Student: The target is a NUDIX hydrolase from Lactiplantibacillus pentosus: MVEIIAHVLIPTNRGFLILQRTRKEYGNKNVYPGYWDIPGGLAINNEIPRETAIRECMEETGLKVKISRIIWEDSVLDKDKNHVFTRLVYLAHEISADQKIYLNREEHSEFVFVNSRQILSKRKVIPYLEKVLLQFL

The starting design is a 78-residue minibinder: NLVDPDKIYTQEEKKEIMKEYSKEFDKLMDKIVETGSEELLAKASAIAYTARRVLGAVDPKAAKKLIKNLIRLIELVQ

Folding the sequences together gives this model.
């Protein structure tokens, strides 16, 4: 079985939007607590990956985005279940420049914009995202 | 498996059983993060898939979170 995790990387005039993960989410601990990530999540029934990325972005940040193109793939295998999880990262743009960010505080505590490797290096970023951002910065 | 297949559970009972799965997963998560144990990772995987299969319809957010954490643990160990 293959399951999809879909994300959006959103460039803005201030840099790429990144979100800080909470230490706990709905009362339970997170893996990578306090690390920085981008909007995204698991695909649900009858959802194509672009729809997943847009939906998760709206739920997590309140931002409406338009997908530009796929920019990254990686996968992990759960050997015990013969199950593949594939991460897709899309480049996406806000549909208008005047949108405000309203974080779902159960999932993310802060947001910032990253426009340089120096600013990136000040933060604990999930390893896949560090690789993605270094391709652009 | 915390669910008896011959028993009919209420929605509230199912949510309580999901909390027990989440507690067991969290204990394993701490040890996996500390040790990188593939054996403990396999146990966490079994808990997450079982919880989603059996209880995912009644508490889809909790089931989704267990799978999201499992993916991160696989990445961390590998």
């Amino acid at each position: 079985m293959v399951e999809i995790i879909a994300h959006v990387l959103i460039p803005t005039n201030r840099g790429f939007l990144i979100l800080q993960r909470t230490r706990k989410e709905y009362g339970n601990k997170n893996v990578y607590p306090g690390y920085w990530d981008i909007p995204g999540g698991l695909a649900i029934n009858n959802e194509i990956p672009r729809e997943t990325a847009i939906r998760e972005c709206m739920e997590e940040t309140g931002l409406k985005v338009k997908i530009s193109r796929i920019i990254w793939e990686d996968s992990v295998l759960d050997k015990d279940k013969n199950h593949v999880f594939t991460r897709l990262v899309y480049l996406a743009h806000e549909i208008s420049a005047d949108q405000k960010i309203y974080l779902n505080r159960e999932e993310h505590s802060e947001f910032v914009f990253v426009n340089s490797r120096q600013i990136l290096s000040k933060r604990k970023v999930i390893p896949y995202l560090e690789k993605v951002l270094l391709q652009f910065l | 498996n915390l669910v008896d297949p011959d028993k009919i559970y209420t929605q509230e009972e199912k949510k309580e059983i999901m909390k027990e799965y989440s507690k067991e997963f969290d204990k394993l998560m701490d040890k996996i993060v500390e040790t990188g144990s593939e054996e403990l990772l396999a146990k966490a995987s079994a808990i997450a898939y079982t919880a989603r299969r059996v209880l995912g319809a009644v508490d889809p957010k909790a089931a989704k979170k267990l799978i999201k954490n499992l993916i991160r643990l696989i990445e961390l160990v590998q």

How does it sit?

Tutor: Every structure and outcome here is a computed prediction, not a measurement. The binder's third helix lies across the target's strand residues I5, L42, V76 and F85. Its first helix meets the target's N28–V31 loop, and its second reaches the target's D78–F85 stretch.

Student: Taking that as the template, does the binder's E75→H mutant hold the target more tightly?

Tutor: Seemingly not; its predicted grip loosens greatly. On helix 3, E75 packs against target V76 and forms a salt bridge with target R87, despite the target's acidic D74 nearby. Histidine yields no reliable pose, perhaps because that bridge needs a negative charge.

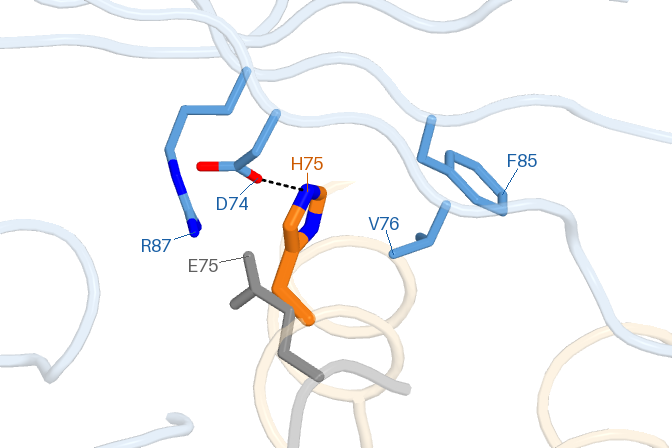
E75→H near target D74, V76, F85 and R87, with the old side chain gray, the new one orange and target residues blue. These views use one predicted model apiece and draw its polar contacts as dashes; the discussion ignores those that don't recur across predictions.

Student: Does Y49→L favour binding or disfavour it?

Tutor: Neither, the prediction suggests, so the template stays. On helix 2, Y49 rests against target K81, H83 and F85, hydrogen-bonding to H83. Leucine only grazes target D78 and H83, but binder I74 gains contact with target F85, which may compensate.

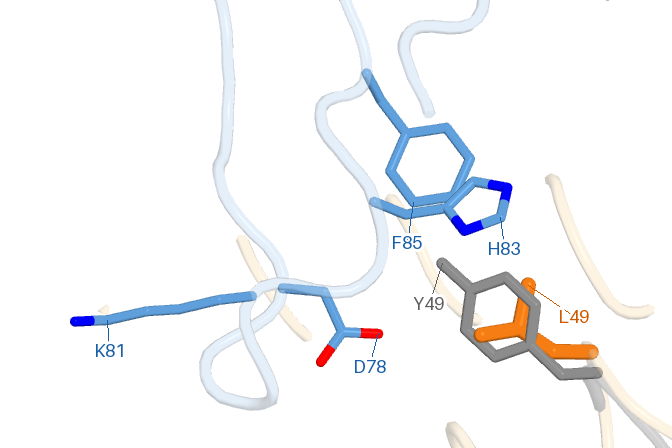
Y49→L beside target D78, K81, H83 and F85.

Student: Verdict on Q78→Y?

Tutor: Predicted to be detrimental. The binder's terminal Q78 hydrogen-bonds to the backbone of target L77, whereas tyrosine just brushes that residue. A flexible amide probably reaches the backbone more easily. Binder D26 also loses its hydrogen bond to target N28.

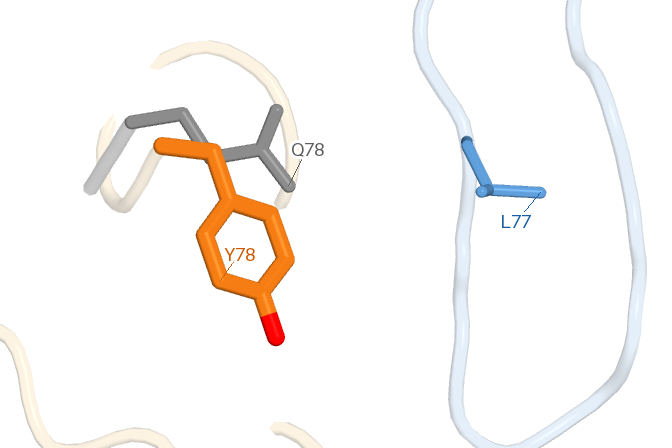
Q78→Y beside target L77.

Student: Is the I67→L mutant a stronger binder than the template?

Tutor: No, it is predicted to be weaker. Both side chains reach from helix 3 to target L42 and F85. Binder K64 and I74 gain packing while D26 loses its hydrogen bond, so the contacts give no clear explanation.

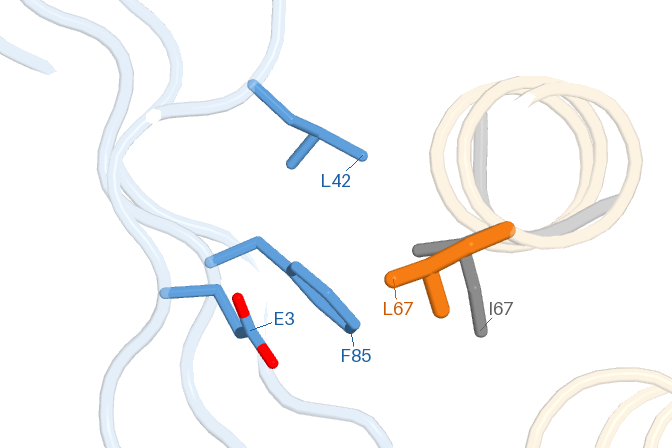
I67→L with target E3, L42 and F85.

Student: Is M29→E tolerated without loss of affinity?

Tutor: No, much of the predicted affinity is lost. On helix 1, M29 lies against target K29, N30 and V31. With glutamate the binder cannot be placed reliably, suggesting that this patch prefers a greasy side chain to a charged one.

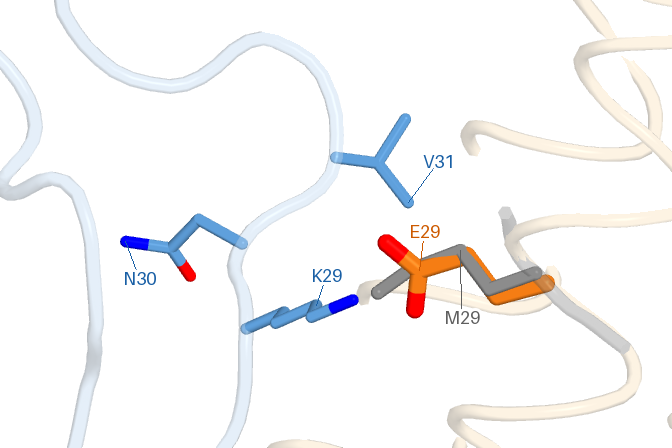
M29→E with target K29, N30 and V31.

Student: Does D30→Q reduce affinity?

Tutor: Yes, computed affinity falls sharply. D30, also on helix 1, forms a salt bridge with target K29. Neutral glutamine cannot, and no dependable pose emerges, so the charge pair may anchor this helix.

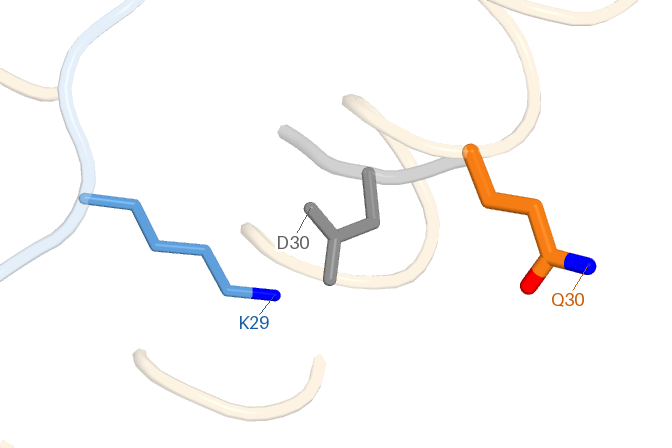
D30→Q near target K29, with the mutant laid onto the template's pose.

Student: Does the Y49→F mutant hold on more tightly?

Tutor: Seemingly yes; its predicted grip tightens, and it becomes the template. Phenylalanine keeps the ring against target K81, H83 and F85, while the hydrogen bond to H83 goes, as does binder D26's to target N28. The site apparently suits a ring without a hydroxyl, which can be costly to pull out of water.

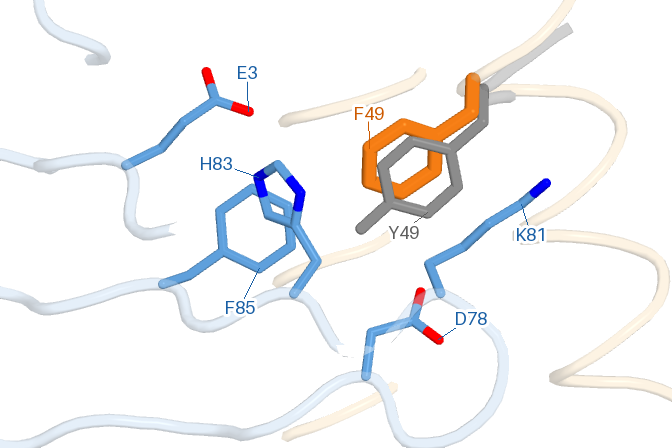
Y49→F among target E3, D78, K81, H83 and F85.

Student: Does Q78→L favour binding or disfavour it?

Tutor: It strongly disfavours predicted binding. Leucine's side chain cannot hydrogen-bond to the target's L77 backbone and only skims V76 and L77. Binder S45, F49 and I67 lose contacts too, so glutamine may steady more than the chain's end.

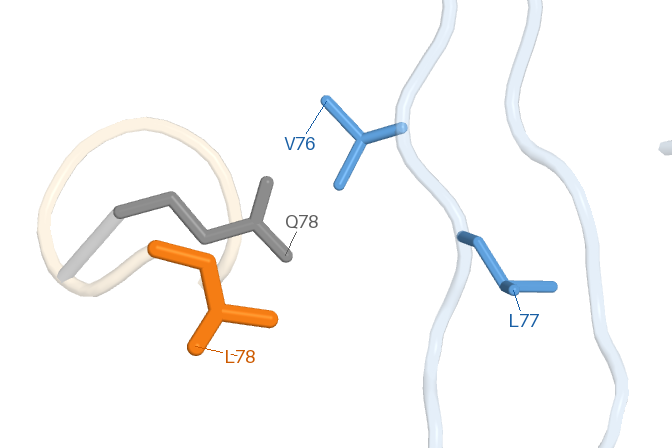
Q78→L beside target V76 and L77.

Student: Verdict on I74→L?

Tutor: Beneficial, by prediction, and it joins the template. On helix 3, I74 touches target V76 and D78; leucine keeps both and adds F85. Branching farther from the backbone may help it reach that ring. Binder I71 also gains target L42, and binder K65 forms a salt bridge with target E25.

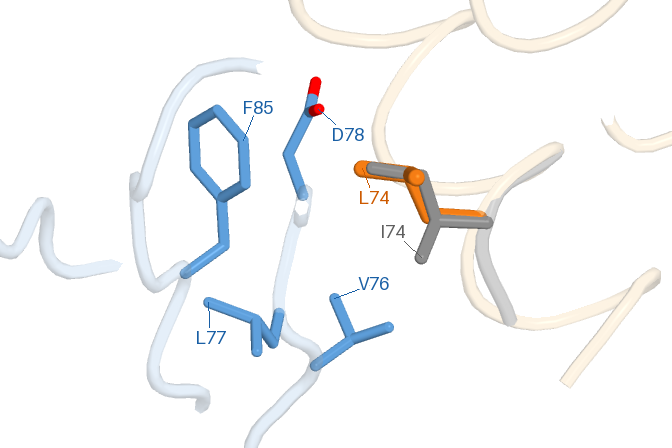
I74→L with target V76, L77, D78 and F85.

Student: Is the D30→Y mutant a stronger binder than this template?

Tutor: No, weaker as modelled. Tyrosine packs against target K29 and hydrogen-bonds to it, but the salt bridge is gone. As with glutamine, a neutral side chain seems a poor replacement for the charge.

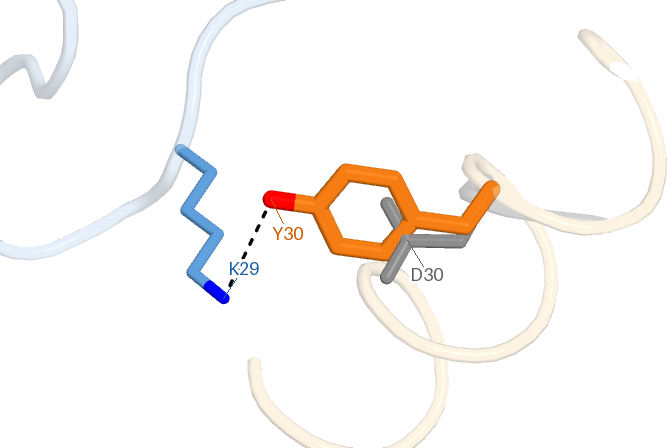
D30→Y beside target K29.

Student: Is M29→Y tolerated without loss of affinity?

Tutor: No, predicted affinity drops. Tyrosine touches target K29 and V31, just as methionine does in this template. The cost may lie elsewhere: although binder S22 gains a hydrogen bond, binder K65 loses its salt bridge and I71 its contact with target L42.

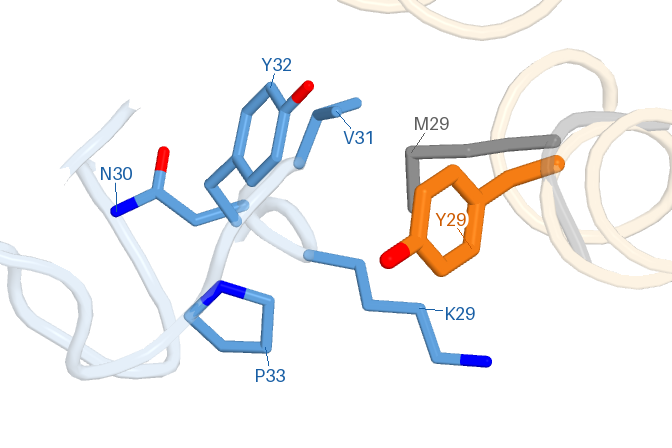
M29→Y with target K29, N30, V31, Y32 and P33.

Student: Does L74→V reduce affinity?

Tutor: Yes, a large reduction is predicted. Valine still meets target V76, D78 and F85, but among other shifts, binder F49 loses target K81 and binder I67 loses target F85. Perhaps the shorter side chain makes the binder settle differently. Like isoleucine, valine also branches near the backbone, which suits helices less well.

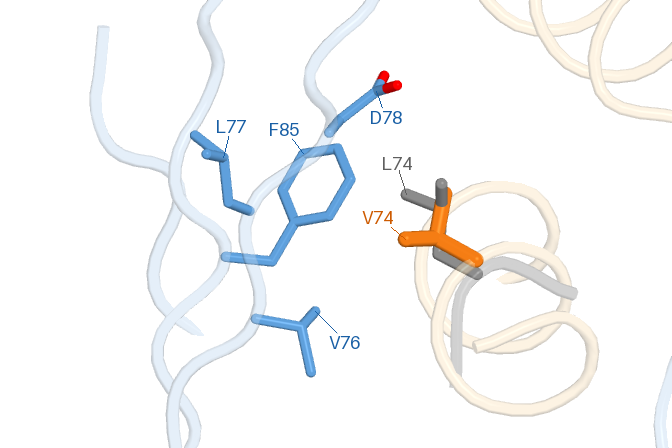
L74→V with target V76, L77, D78 and F85.

Student: Does the K68→R mutant hold on more tightly?

Tutor: Seemingly not; its modelled grip loosens. Either residue forms a salt bridge from helix 3 to target E25. With arginine, however, binder K65 trades its own bridge to E25 for a backbone hydrogen bond, and binder I71 leaves target L42. The bulkier charged group may disturb its neighbours.

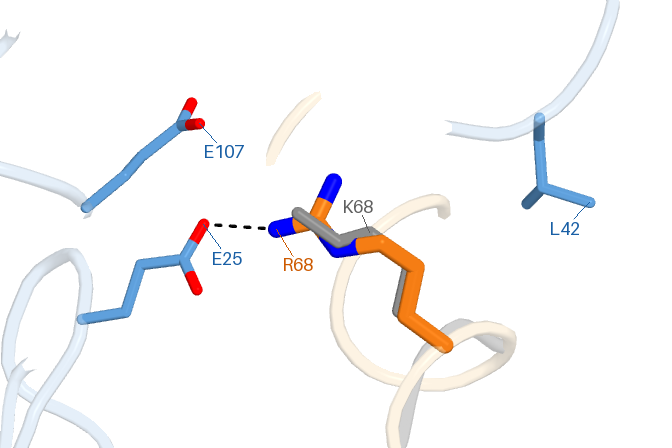
K68→R near target E25, L42 and E107.

Student: Does K65→A favour binding or disfavour it?

Tutor: It favours predicted binding and is carried forward. On helix 3, K65 bridges to target E25, lies against E25 and N28, and hydrogen-bonds to N30. Alanine keeps only the packing against E25, but target N28 now hydrogen-bonds to binder S22 and the A62 backbone, and touches binder L66. A small residue plausibly lets the loop nestle closer, outweighing binder I71's lost contacts with target I5 and L42.

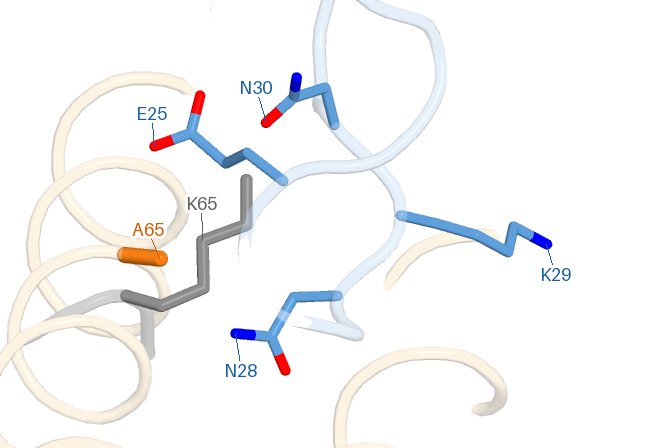
K65→A with target E25, N28, K29 and N30.

Student: Verdict on I67→N?

Tutor: Highly detrimental in the prediction. Isoleucine sits against target L42 and F85, whereas asparagine scarcely reaches L42. Binder F49 also loses target F85, and binder K68 loses target L42. A polar amide seems ill suited to this hydrophobic patch.

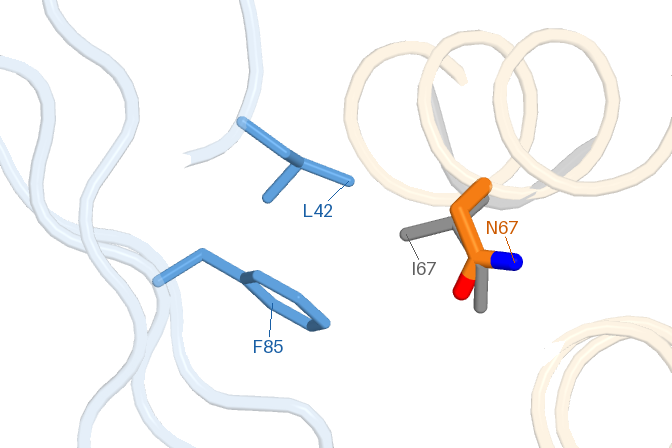
I67→N beside target L42 and F85.

Student: Is the L66→A mutant a stronger binder than the template?

Tutor: No, it is expected to be far weaker. On helix 3, L66 leans against target N28; alanine makes no lasting target contact, and the binder sits differently. Leucine may support the target's loop or the binder's own fold.

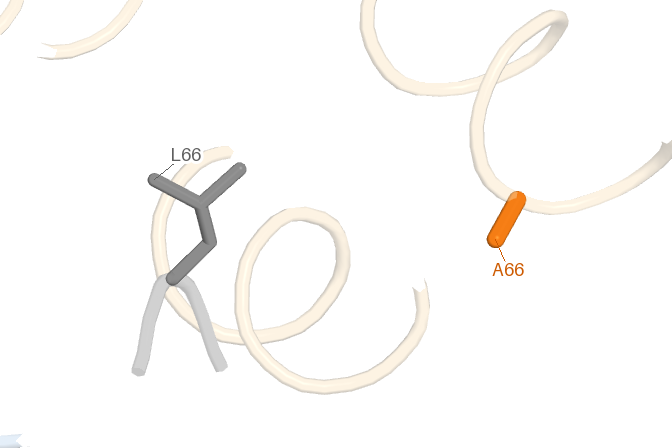
L66→A, with the old binder laid onto the new pose and no target residue close enough to draw.

Student: Which design comes out best overall?

Tutor: The one carrying Y49→F + K65→A + I74→L, with a confidently modelled interface and far better predicted binding than the start: NLVDPDKIYTQEEKKEIMKEYSKEFDKLMDKIVETGSEELLAKASAIAFTARRVLGAVDPKAAKALIKNLIRLLELVQ

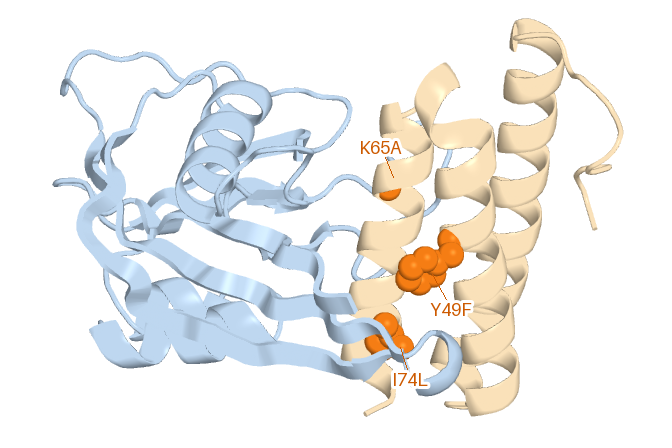
The whole final complex, with the target pale blue, the binder pale orange and the substituted side chains as orange spheres.

Student: So what does this target want from a binder?

Tutor: The predictions favour well-fitted hydrophobic side chains around target F85: phenylalanine at binder position 49, isoleucine at 67 and leucine at 74. Along the target's N28–V31 loop, they favour methionine at 29, a small alanine at 65 and leucine at 66. Polar anchors complete the interface, with binder D30, K68 and E75 pairing with target K29, E25 and R87 respectively, and binder Q78 bonding to the target's L77 backbone.

They disfavour neutralising those acids, replacing the terminal amide with a greasy or aromatic group, putting glutamate or tyrosine at 29, making 67 polar, and shortening 66 or 74. Even conservative substitutions at 67 and 68 cost predicted affinity, so shape appears to matter alongside chemistry.